# Design notebook: a three-helix minibinder against a bacterial nucleotidyltransferase domain

The target is the polymerase beta nucleotidyltransferase domain-containing protein, from Bacteria.

Target sequence: MNSKVRTEFFRILFGINSREYHLREIQRRSGLAIDTVRKEAEKLEKLGLIIKRVDGNRNYFSSNKNHQLYRGIHEIVLKTVGLSHVLKEVLSEAKIEYAFIFGSIAEGSENVESDIDLFVIGNIGLRKLSSMLGNATNTLEREINPYIISRKEFLKKRKEGDHFIQNVLRSSRIMVIGDENDFTELAK

Starting binder sequence: SNMSVAAAQLNLLKDMLRAAKSPRAKRFIRQTMREVRGYQRAGVVTKRDLDRLMRHISRAWDMMGEE

Here is the predicted structure of the unmutated complex.
């Protein structure tokens, strides 16, 4: 099924940023095979959901904001993968091994004013992280509550059976930085 | 919340129904909408349910592309 590739196209093109992406850039950000990405671009263009612009020998793609389905797709992206996309972009330059959303948003029990609970494993200070998150707070119109821990301290607290860590590990999560399977192995 | 995602999926399906031209696509969209409304009445929907609903939406887009 191509739902993974279509989900990645929506995440990249229908999120907060409304710019054009070269095909290779979409491929790089999605991590999918170039032929898979090319075929999906053709399907979405045929549906009128994305626009191709040719500039010399380069093809650029963007969401078709005039399409009657644009707003609905954009809303879904913001409520699902768009949160992780916005946060990933904001945190892209930081030295972070893992970051994920937990709490009410990850559990699906949030309301429109719910804070975003963000768990961060990395070597970054709270002041720097909060500064980087400032743009995401404005874009998402929600407060972001980061919890920061080093890899070493995380493993120590996990081994000690820390109640907060155990509750987070039993809870649903939405990955922002780092692979879900790699994190699951780390947390065992 | 999972329920807020389901509501967004329903809104998208309503727009798709207005855009769809073939009776086959319209029937499939309506069936998917009934499914979402069922979860809303139940007051609970899982992530697995949402992923399946999104696959149905994606299939409906493919049907509309065949028009």
């Amino acid at each position: 099924m191509n739902s993974k590739v279509r989900t990645e196209f929506f995440r990249i093109l229908f999120g907060i940023n409304s710019r054009e992406y070269h095909l290779r850039e979409i491929q790089r950000r999605s991590g999918l095979a170039i032929d898979t990405v090319r075929k999906e671009a053709e399907k979405l263009e045929k549906l009128g959901l994305i626009i191709k612009r040719v500039d010399g020998n380069r093809n650029y793609f963007s969401s078709n904001k005039n399409h009657q389905l644009y707003r609905g797709i954009h809303e879904i992206v913001l409520k699902t993968v768009g949160l992780s996309h916005v946060l990933k972009e904001v945190l892209s330059e930081a030295k972070i091994e893992y970051a994920f959303i937990f709490g009410s948003i990850a559990e699906g029990s949030e309301n429109v004013e719910s804070d975003i609970d963000l768990f961060v494993i990395g070597n970054i200070g709270l002041r720097k992280l909060s500064s980087m998150l400032g743009n995401a707070t404005n874009t998402l119109e929600r407060e972001i509550n980061p919890y920061i821990i080093s890899r070493k301290e995380f493993l120590k607290k996990r081994k000690e059976g820390d109640h907060f860590i155990q509750n987070v590990l039993r809870s649903s999560r939405i990955m922002v930085i780092g692979d879900e399977n790699d994190f699951t192995e780390l947390a065992k | 919340s999972n329920m807020s995602v389901a509501a967004a999926q329903l809104n998208l399906l309503k727009d798709m129904l207005r855009a769809a031209k073939s009776p086959r696509a319209k029937r499939f969209i309506r069936q998917t909408m009934r499914e979402v409304r069922g979860y809303q009445r139940a007051g609970v929907v899982t992530k697995r349910d949402l992923d399946r609903l999104m696959r149905h939406i994606s299939r409906a887009w493919d049907m509309m592309g065949e028009e």

The structures and the binding outcomes below are all computed, and however plausible they look, none has been measured.

## Helix 1 near Gln68, helix 3 near Arg6

The first design puts glutamate in place of Ala19, on the binder's helix 1. In the starting design, which serves as the first reference, Ala19 only grazes the target's Gln68. The glutamate design is predicted to rank far lower, so the reference stands. The model does not place Glu19 reliably, which leaves no contacts to explain the drop. The added negative charge is a reasonable suspect, no more.

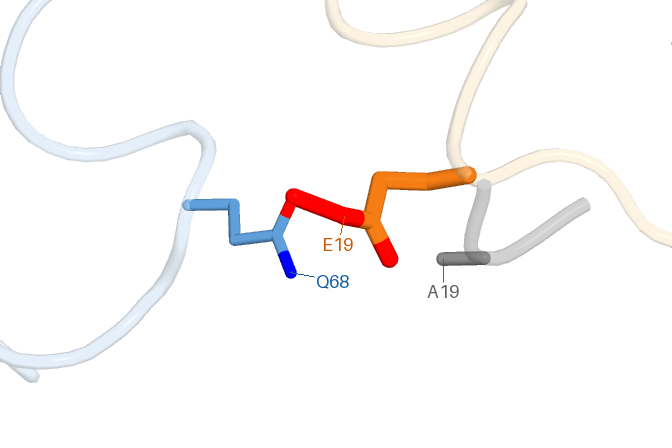
Close-up of glutamate in place of Ala19 on the binder, with the old side chain in gray, the new one in orange and the target's Gln68 in blue. The close-ups each come from a single predicted structure, whose polar contacts are dashed; the text goes by what most predictions agree on, which may be fewer bonds.

The next design makes four substitutions: methionine in place of Ala19, serine in place of Ala42, lysine in place of Arg55 and tyrosine in place of Ser58. Ala42, on helix 2, has no lasting contact with the target. On helix 3, Arg55 lies against the target's Ser3, and the backbone of Ser58 hydrogen-bonds to the target's Arg6. This design ranks far higher by prediction and becomes the reference. Met19 now covers the target's His67, Gln68 and Leu69. Tyr58 keeps the backbone bond, lies against Ser3, Arg6 and Phe10, and gains a hydrogen bond to Thr7. Lys55 still meets Ser3, and Ser42 touches nothing. The larger side chains at 19 and 58 probably bury more surface, but the four changes came together and none can be credited alone.

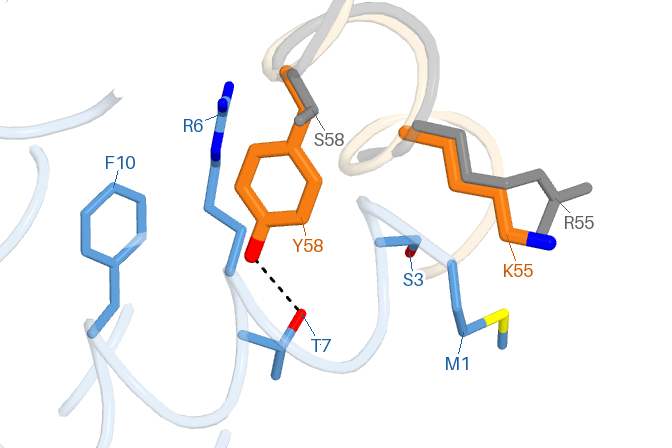
Close-up of tyrosine in place of Ser58 and lysine in place of Arg55 on the binder, beside the target's Met1, Ser3, Arg6, Thr7 and Phe10.

## Helix 1 against the target's Leu69 to Ile76 helix

Here phenylalanine stands in place of Leu12, in the middle of helix 1. Leu12 rests on the target's Leu69, Gly72, Ile73 and Ile76. The predicted rank falls far lower, and the reference is kept. Phe12 meets the same four residues, yet its surroundings change: Met19 loses His67, the backbone bond from Tyr58 to Arg6 disappears, and the binder's Trp61 picks up the target's Leu47 and Leu49. The likely reading is that the ring is too bulky for this spot and disturbs its neighbours.

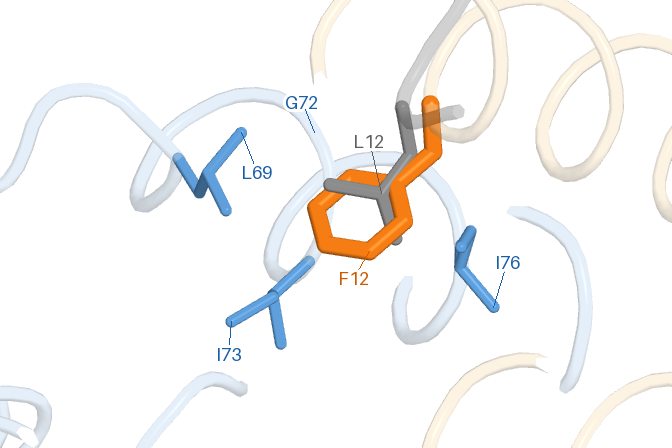
Close-up of phenylalanine in place of Leu12 on the binder, beside the target's Leu69, Gly72, Ile73 and Ile76.

One helical turn earlier, methionine goes in place of Gln9, which has only a marginal contact with the target's Ile76. This design is predicted to rank higher and becomes the new reference. Met9 now sits firmly against Ile76. Nearby, the binder's Ser4 gains a hydrogen bond to the target's Lys79, while Met54 lets go of Ile76. A nonpolar side chain plausibly suits isoleucine better than glutamine's polar amide does.

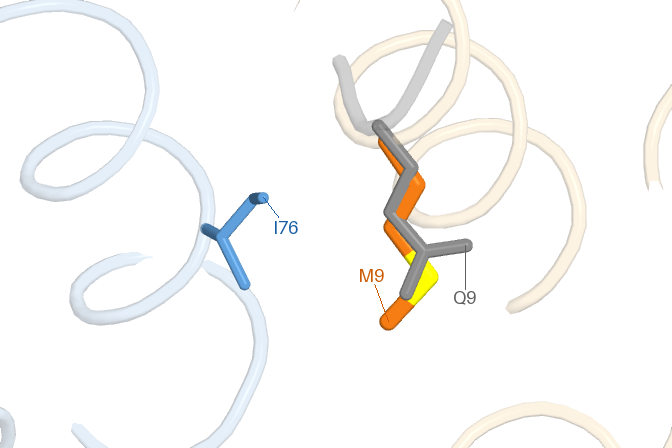
Close-up of methionine in place of Gln9 on the binder, beside the target's Ile76.

## Positions 19 and 58, with their neighbours

Four substitutions follow together: glutamate in place of Ala8, leucine in place of Asp15, phenylalanine in place of Met19 and methionine in place of Tyr58. Ala8 touches the target's Glu75, and Asp15 skims Gln68 and Leu69. Met19 covers His67, Gln68 and Leu69. Tyr58 lies against Met1, Ser3, Arg6 and Phe10, with its backbone bond to Arg6 and a hydrogen bond to Thr7. The combination ranks far lower in the predictions and is dropped. None of the four new residues is placed reliably. Glu8 would bring a negative charge towards the target's Glu75, a possible source of repulsion, but the effects cannot be separated.

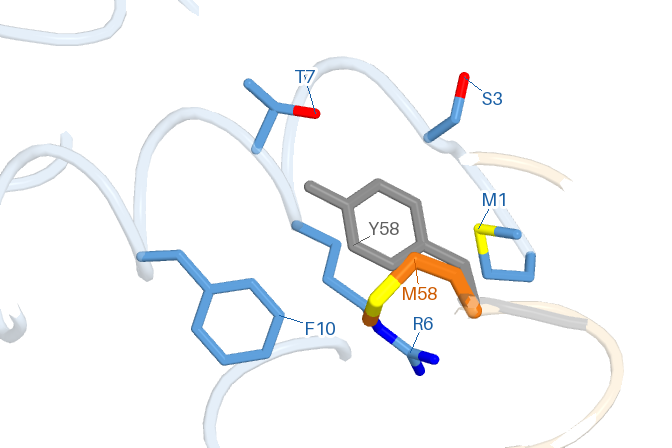
Close-up of methionine in place of Tyr58, laid onto the earlier design's pose, beside the target's Met1, Ser3, Arg6, Thr7 and Phe10.

Alanine in place of Met19 tests that position by itself, removing the side chain that covers the target's His67, Gln68 and Leu69. The design ranks lower by prediction, and the reference keeps its methionine. Ala19 does little more than brush Gln68, although Ala8 gains contact with the target's Lys79. The short side chain probably gives up too much buried surface.

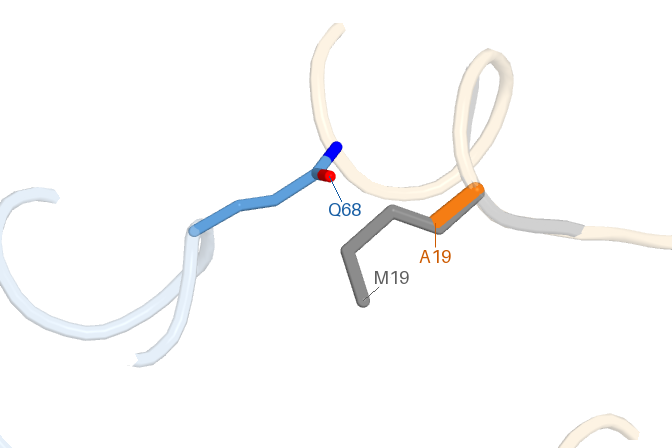
Close-up of alanine in place of Met19, with the old binder laid onto the new pose, beside the target's Gln68.

Another set of four has isoleucine in place of Val5, lysine in place of Ala8, glutamate in place of Lys55 and alanine in place of Tyr58. Val5 leans on the target's Lys79 and Thr80, Ala8 on Glu75, and Lys55 on Ser3; Tyr58 has the contacts already described. This design is computed to rank far lower and goes no further. Lys8 forms a salt bridge with Glu75 but also sits close to Lys79, a like charge. Ile5 meets Ile76 and Thr80, Glu55 still reaches Ser3, and Ala58 retains only Arg6. The whole pose shifts, and Trp61 trades Phe10 and Ile73 for Leu47 and His67. Losing the large ring at 58 may well contribute, though the mixture hides each share.

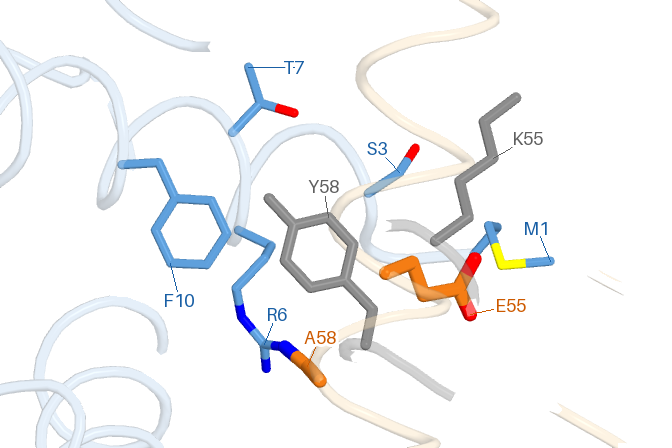
Close-up of alanine in place of Tyr58 and glutamate in place of Lys55 on the binder, beside the target's Met1, Ser3, Arg6, Thr7 and Phe10.

Tryptophan in place of Tyr58 is a single change at the same helix 3 position, where tyrosine meets Met1, Ser3, Arg6 and Phe10 and hydrogen-bonds to Thr7. The modelled rank is lower, so tyrosine stays in the reference. Trp58 keeps those neighbours and the backbone bond to Arg6, and it also lies against Thr7, but the hydrogen bond there is gone. The contact list looks nearly as full as before, so it does not explain much; the bulkier ring system may simply fit less well.

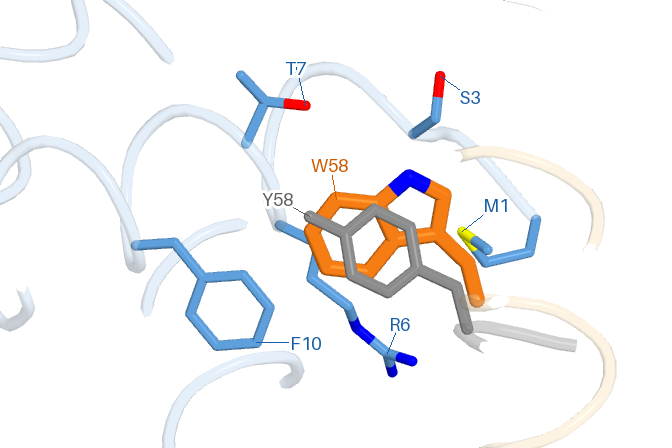
Close-up of tryptophan in place of Tyr58 on the binder, beside the target's Met1, Ser3, Arg6, Thr7 and Phe10.

## Helix 3 along Ser3, Arg6 and Phe10

This design combines lysine in place of Arg18, methionine in place of Gln40 and methionine in place of Trp61. Arg18 and Gln40 have no lasting contact with the target, whereas Trp61 touches Arg6, Phe10, Leu69 and Ile73. The trio ranks higher by prediction and becomes the reference. Met61 holds on to Phe10 and Ile73 only, and the other two new residues still touch nothing. Fewer contacts do not explain a gain. Methionine's slimmer, flexible chain may fit better between nonpolar neighbours, but the three changes are not separated.

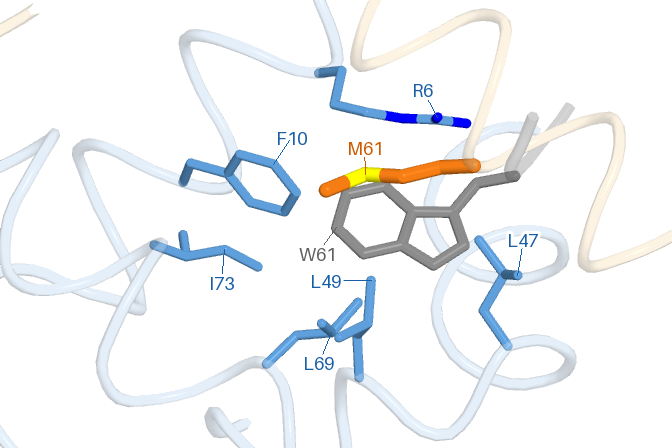
Close-up of methionine in place of Trp61 on the binder, beside the target's Arg6, Phe10, Leu47, Leu49, Leu69 and Ile73.

Leucine in place of Lys55 removes a positive charge from the residue that lies against the target's Ser3. The predicted rank is level with the reference, which is retained. Leu55 makes the same contact with Ser3, suggesting that the charge matters little here.

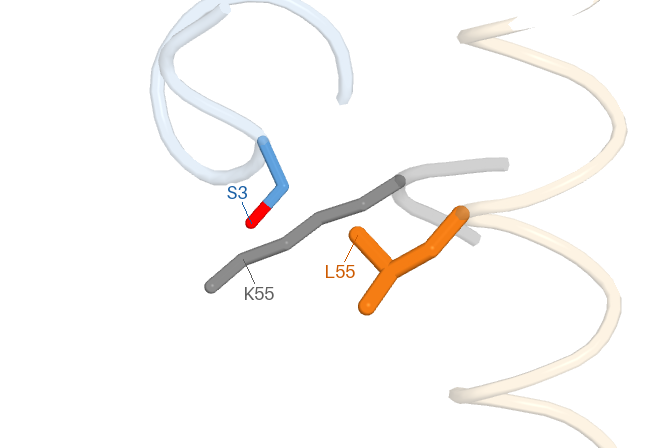
Close-up of leucine in place of Lys55 on the binder, beside the target's Ser3.

Three substitutions come next: isoleucine in place of Met16, glutamine in place of Tyr58 and alanine in place of Asp62. Met16 rests on the target's Leu69. Tyr58 now meets Ser3, Arg6, Thr7 and Phe10, with both hydrogen bonds in place, and Asp62 forms a salt bridge with Arg6. Together the changes are predicted to rank lower, and they are set aside. Ile16 still covers Leu69, where the binder's Met64 joins it. Gln58 is left with Ser3 and Arg6 and loses both hydrogen bonds, while Ala62 touches nothing. Arg6 losing its negatively charged partner is a plausible cost, but not one this design isolates.

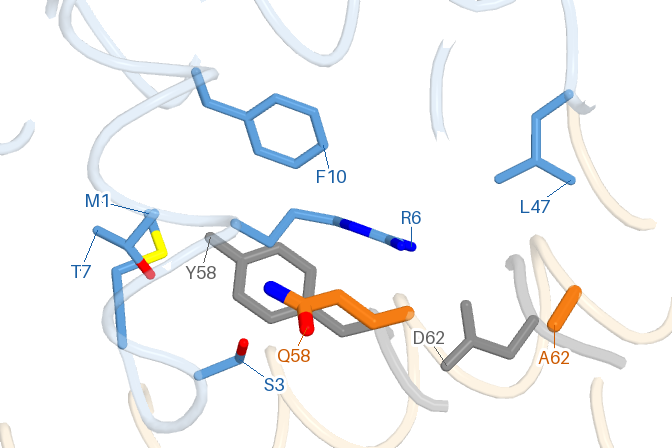
Close-up of glutamine in place of Tyr58 and alanine in place of Asp62 on the binder, beside the target's Met1, Ser3, Arg6, Thr7, Phe10 and Leu47.

## Helix 1 at Leu69, helix 3 at Thr7

Arginine in place of Leu12 returns to the centre of helix 1, where leucine rests on the target's Leu69, Gly72, Ile73 and Ile76. The design ranks far lower in the predictions, and leucine stays. Arg12 reaches only Gly72 and Ile73, and Tyr58 loses its contact with Thr7. A long, charged side chain is probably a poor match for this largely nonpolar surface.

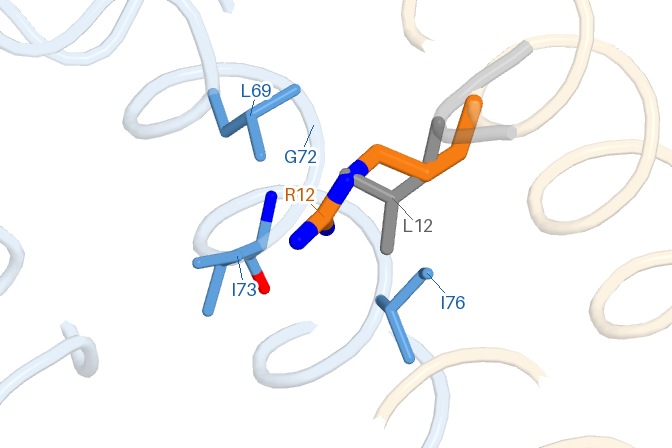
Close-up of arginine in place of Leu12 on the binder, beside the target's Leu69, Gly72, Ile73 and Ile76.

The following design has proline in place of Val5, phenylalanine in place of Leu12, arginine in place of Lys55 and glutamine in place of Tyr58. The old residues touch, in turn, Lys79 and Thr80; the Leu69 to Ile76 surface; Ser3; and the Ser3 to Phe10 stretch. Its predicted rank is far lower, and the reference is unchanged. Pro5 and Phe12 keep their predecessors' contacts, but Arg55 merely skims Met1. Gln58 hydrogen-bonds to Thr7 and to the backbone of Ser3, yet no longer meets Phe10. The pose shifts as well. Phe12 ranked far lower when tried alone in an earlier reference, so it is a likely contributor, though not provably the only one.

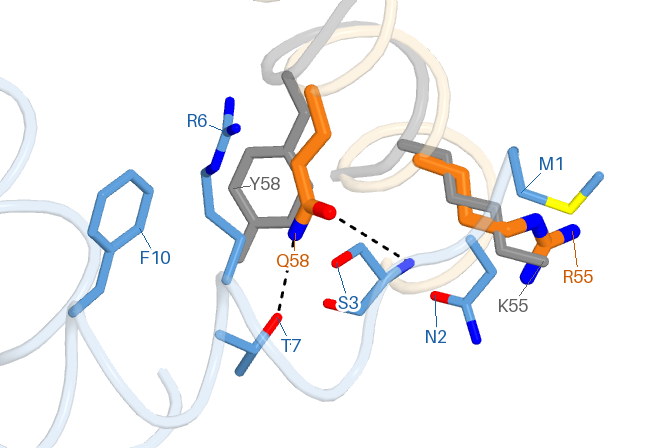
Close-up of glutamine in place of Tyr58 and arginine in place of Lys55 on the binder, beside the target's Met1, Asn2, Ser3, Arg6, Thr7 and Phe10.

Arginine in place of Met16 alters the helix 1 residue that rests on the target's Leu69. By prediction it ranks about level, and the reference remains. Arg16 still covers Leu69, perhaps through the carbon chain that carries its charge. Met64 gains Leu47, Leu49 and His67, while three contacts vanish: Ser4 with Lys79, Lys55 with Ser3, and the Tyr58 backbone bond to Arg6.

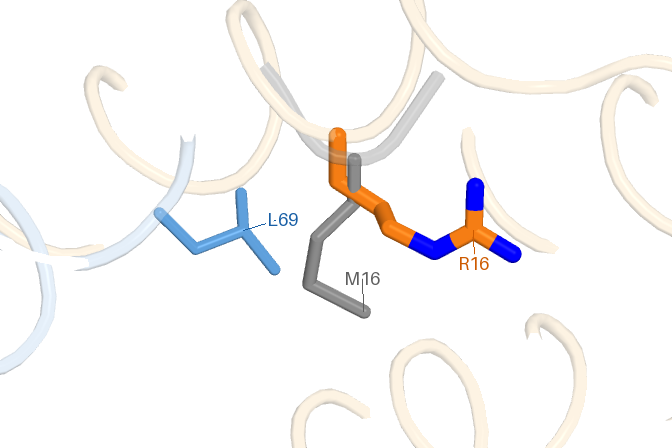
Close-up of arginine in place of Met16 on the binder, beside the target's Leu69.

Phenylalanine in place of Tyr58 takes away just the hydroxyl from the residue that meets Ser3, Arg6, Thr7 and Phe10. The modelled rank is again much the same, and tyrosine is kept. Phe58 touches those four and Met1, and preserves the backbone bond to Arg6, but the hydrogen bond to Thr7 is lost, as is Lys55's contact with Ser3. The aromatic ring therefore appears to matter more than the hydroxyl.

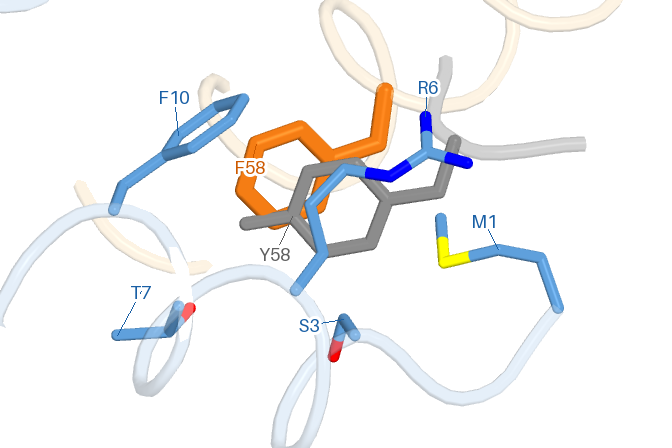
Close-up of phenylalanine in place of Tyr58 on the binder, beside the target's Met1, Ser3, Arg6, Thr7 and Phe10.

Glutamine in place of Met16 puts a neutral polar side chain against the target's Leu69. It is computed to rank on a par with the reference, which does not change. Gln16 maintains the Leu69 contact, although Ser4 loses Lys79 and Tyr58 loses its packing against Thr7. This position probably sits where polarity is tolerated.

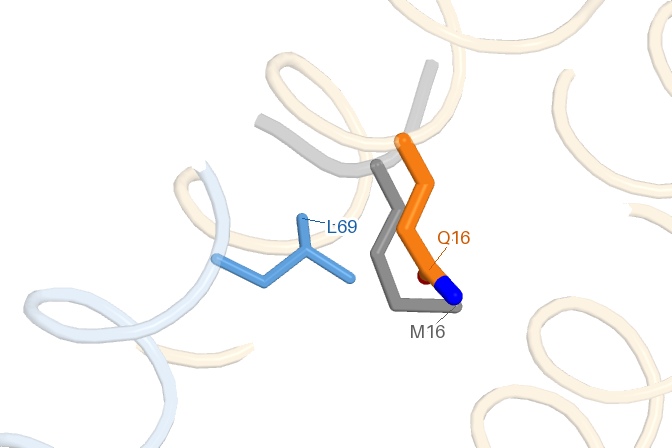
Close-up of glutamine in place of Met16 on the binder, beside the target's Leu69.

## The final design

The best design is the reference set by the methionine 61 trio. It carries Met9, Lys18, Met19, Met40, Ser42, Lys55, Tyr58 and Met61, and is predicted to rank far higher than the start.

Final binder sequence: SNMSVAAAMLNLLKDMLKMAKSPRAKRFIRQTMREVRGYMRSGVVTKRDLDRLMKHIYRAMDMMGEE

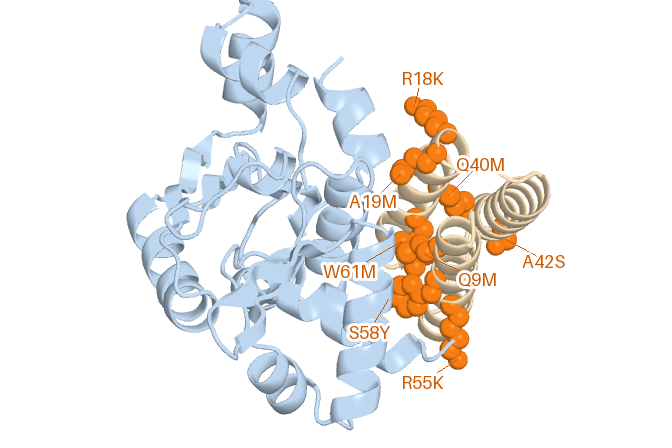
The whole final complex, with the target in pale blue, the binder in pale orange and the side chains that differ from the start as orange spheres.

## What this target wants from a binder

The predictions favor a nonpolar helix 1 face against the target's Leu69, Gly72, Ile73 and Ile76. Leucine at 12 is the firmest requirement, since phenylalanine and arginine each rank far lower alone. Methionine at 9 is favored over glutamine. At 19, methionine is favored over alanine, and glutamate did badly in the starting design.

On helix 3, position 58 calls for a single aromatic ring beside Arg6 and Phe10. Tyrosine and phenylalanine rank level and tryptophan lower; methionine, alanine and glutamine appear only in mixed designs that rank lower. Methionine at 61 belongs to a favored trio, so its own share is unknown. Asp62 is worth keeping as a partner for Arg6, though its loss was tested only in company.

Some positions are forgiving. Position 16 accepts methionine, arginine or glutamine, and position 55 lysine or leucine. What to avoid is bulk or charge at 12 and, more tentatively, charge at 8 near the target's Glu75 and Lys79, where both charged residues came in mixtures that ranked far lower.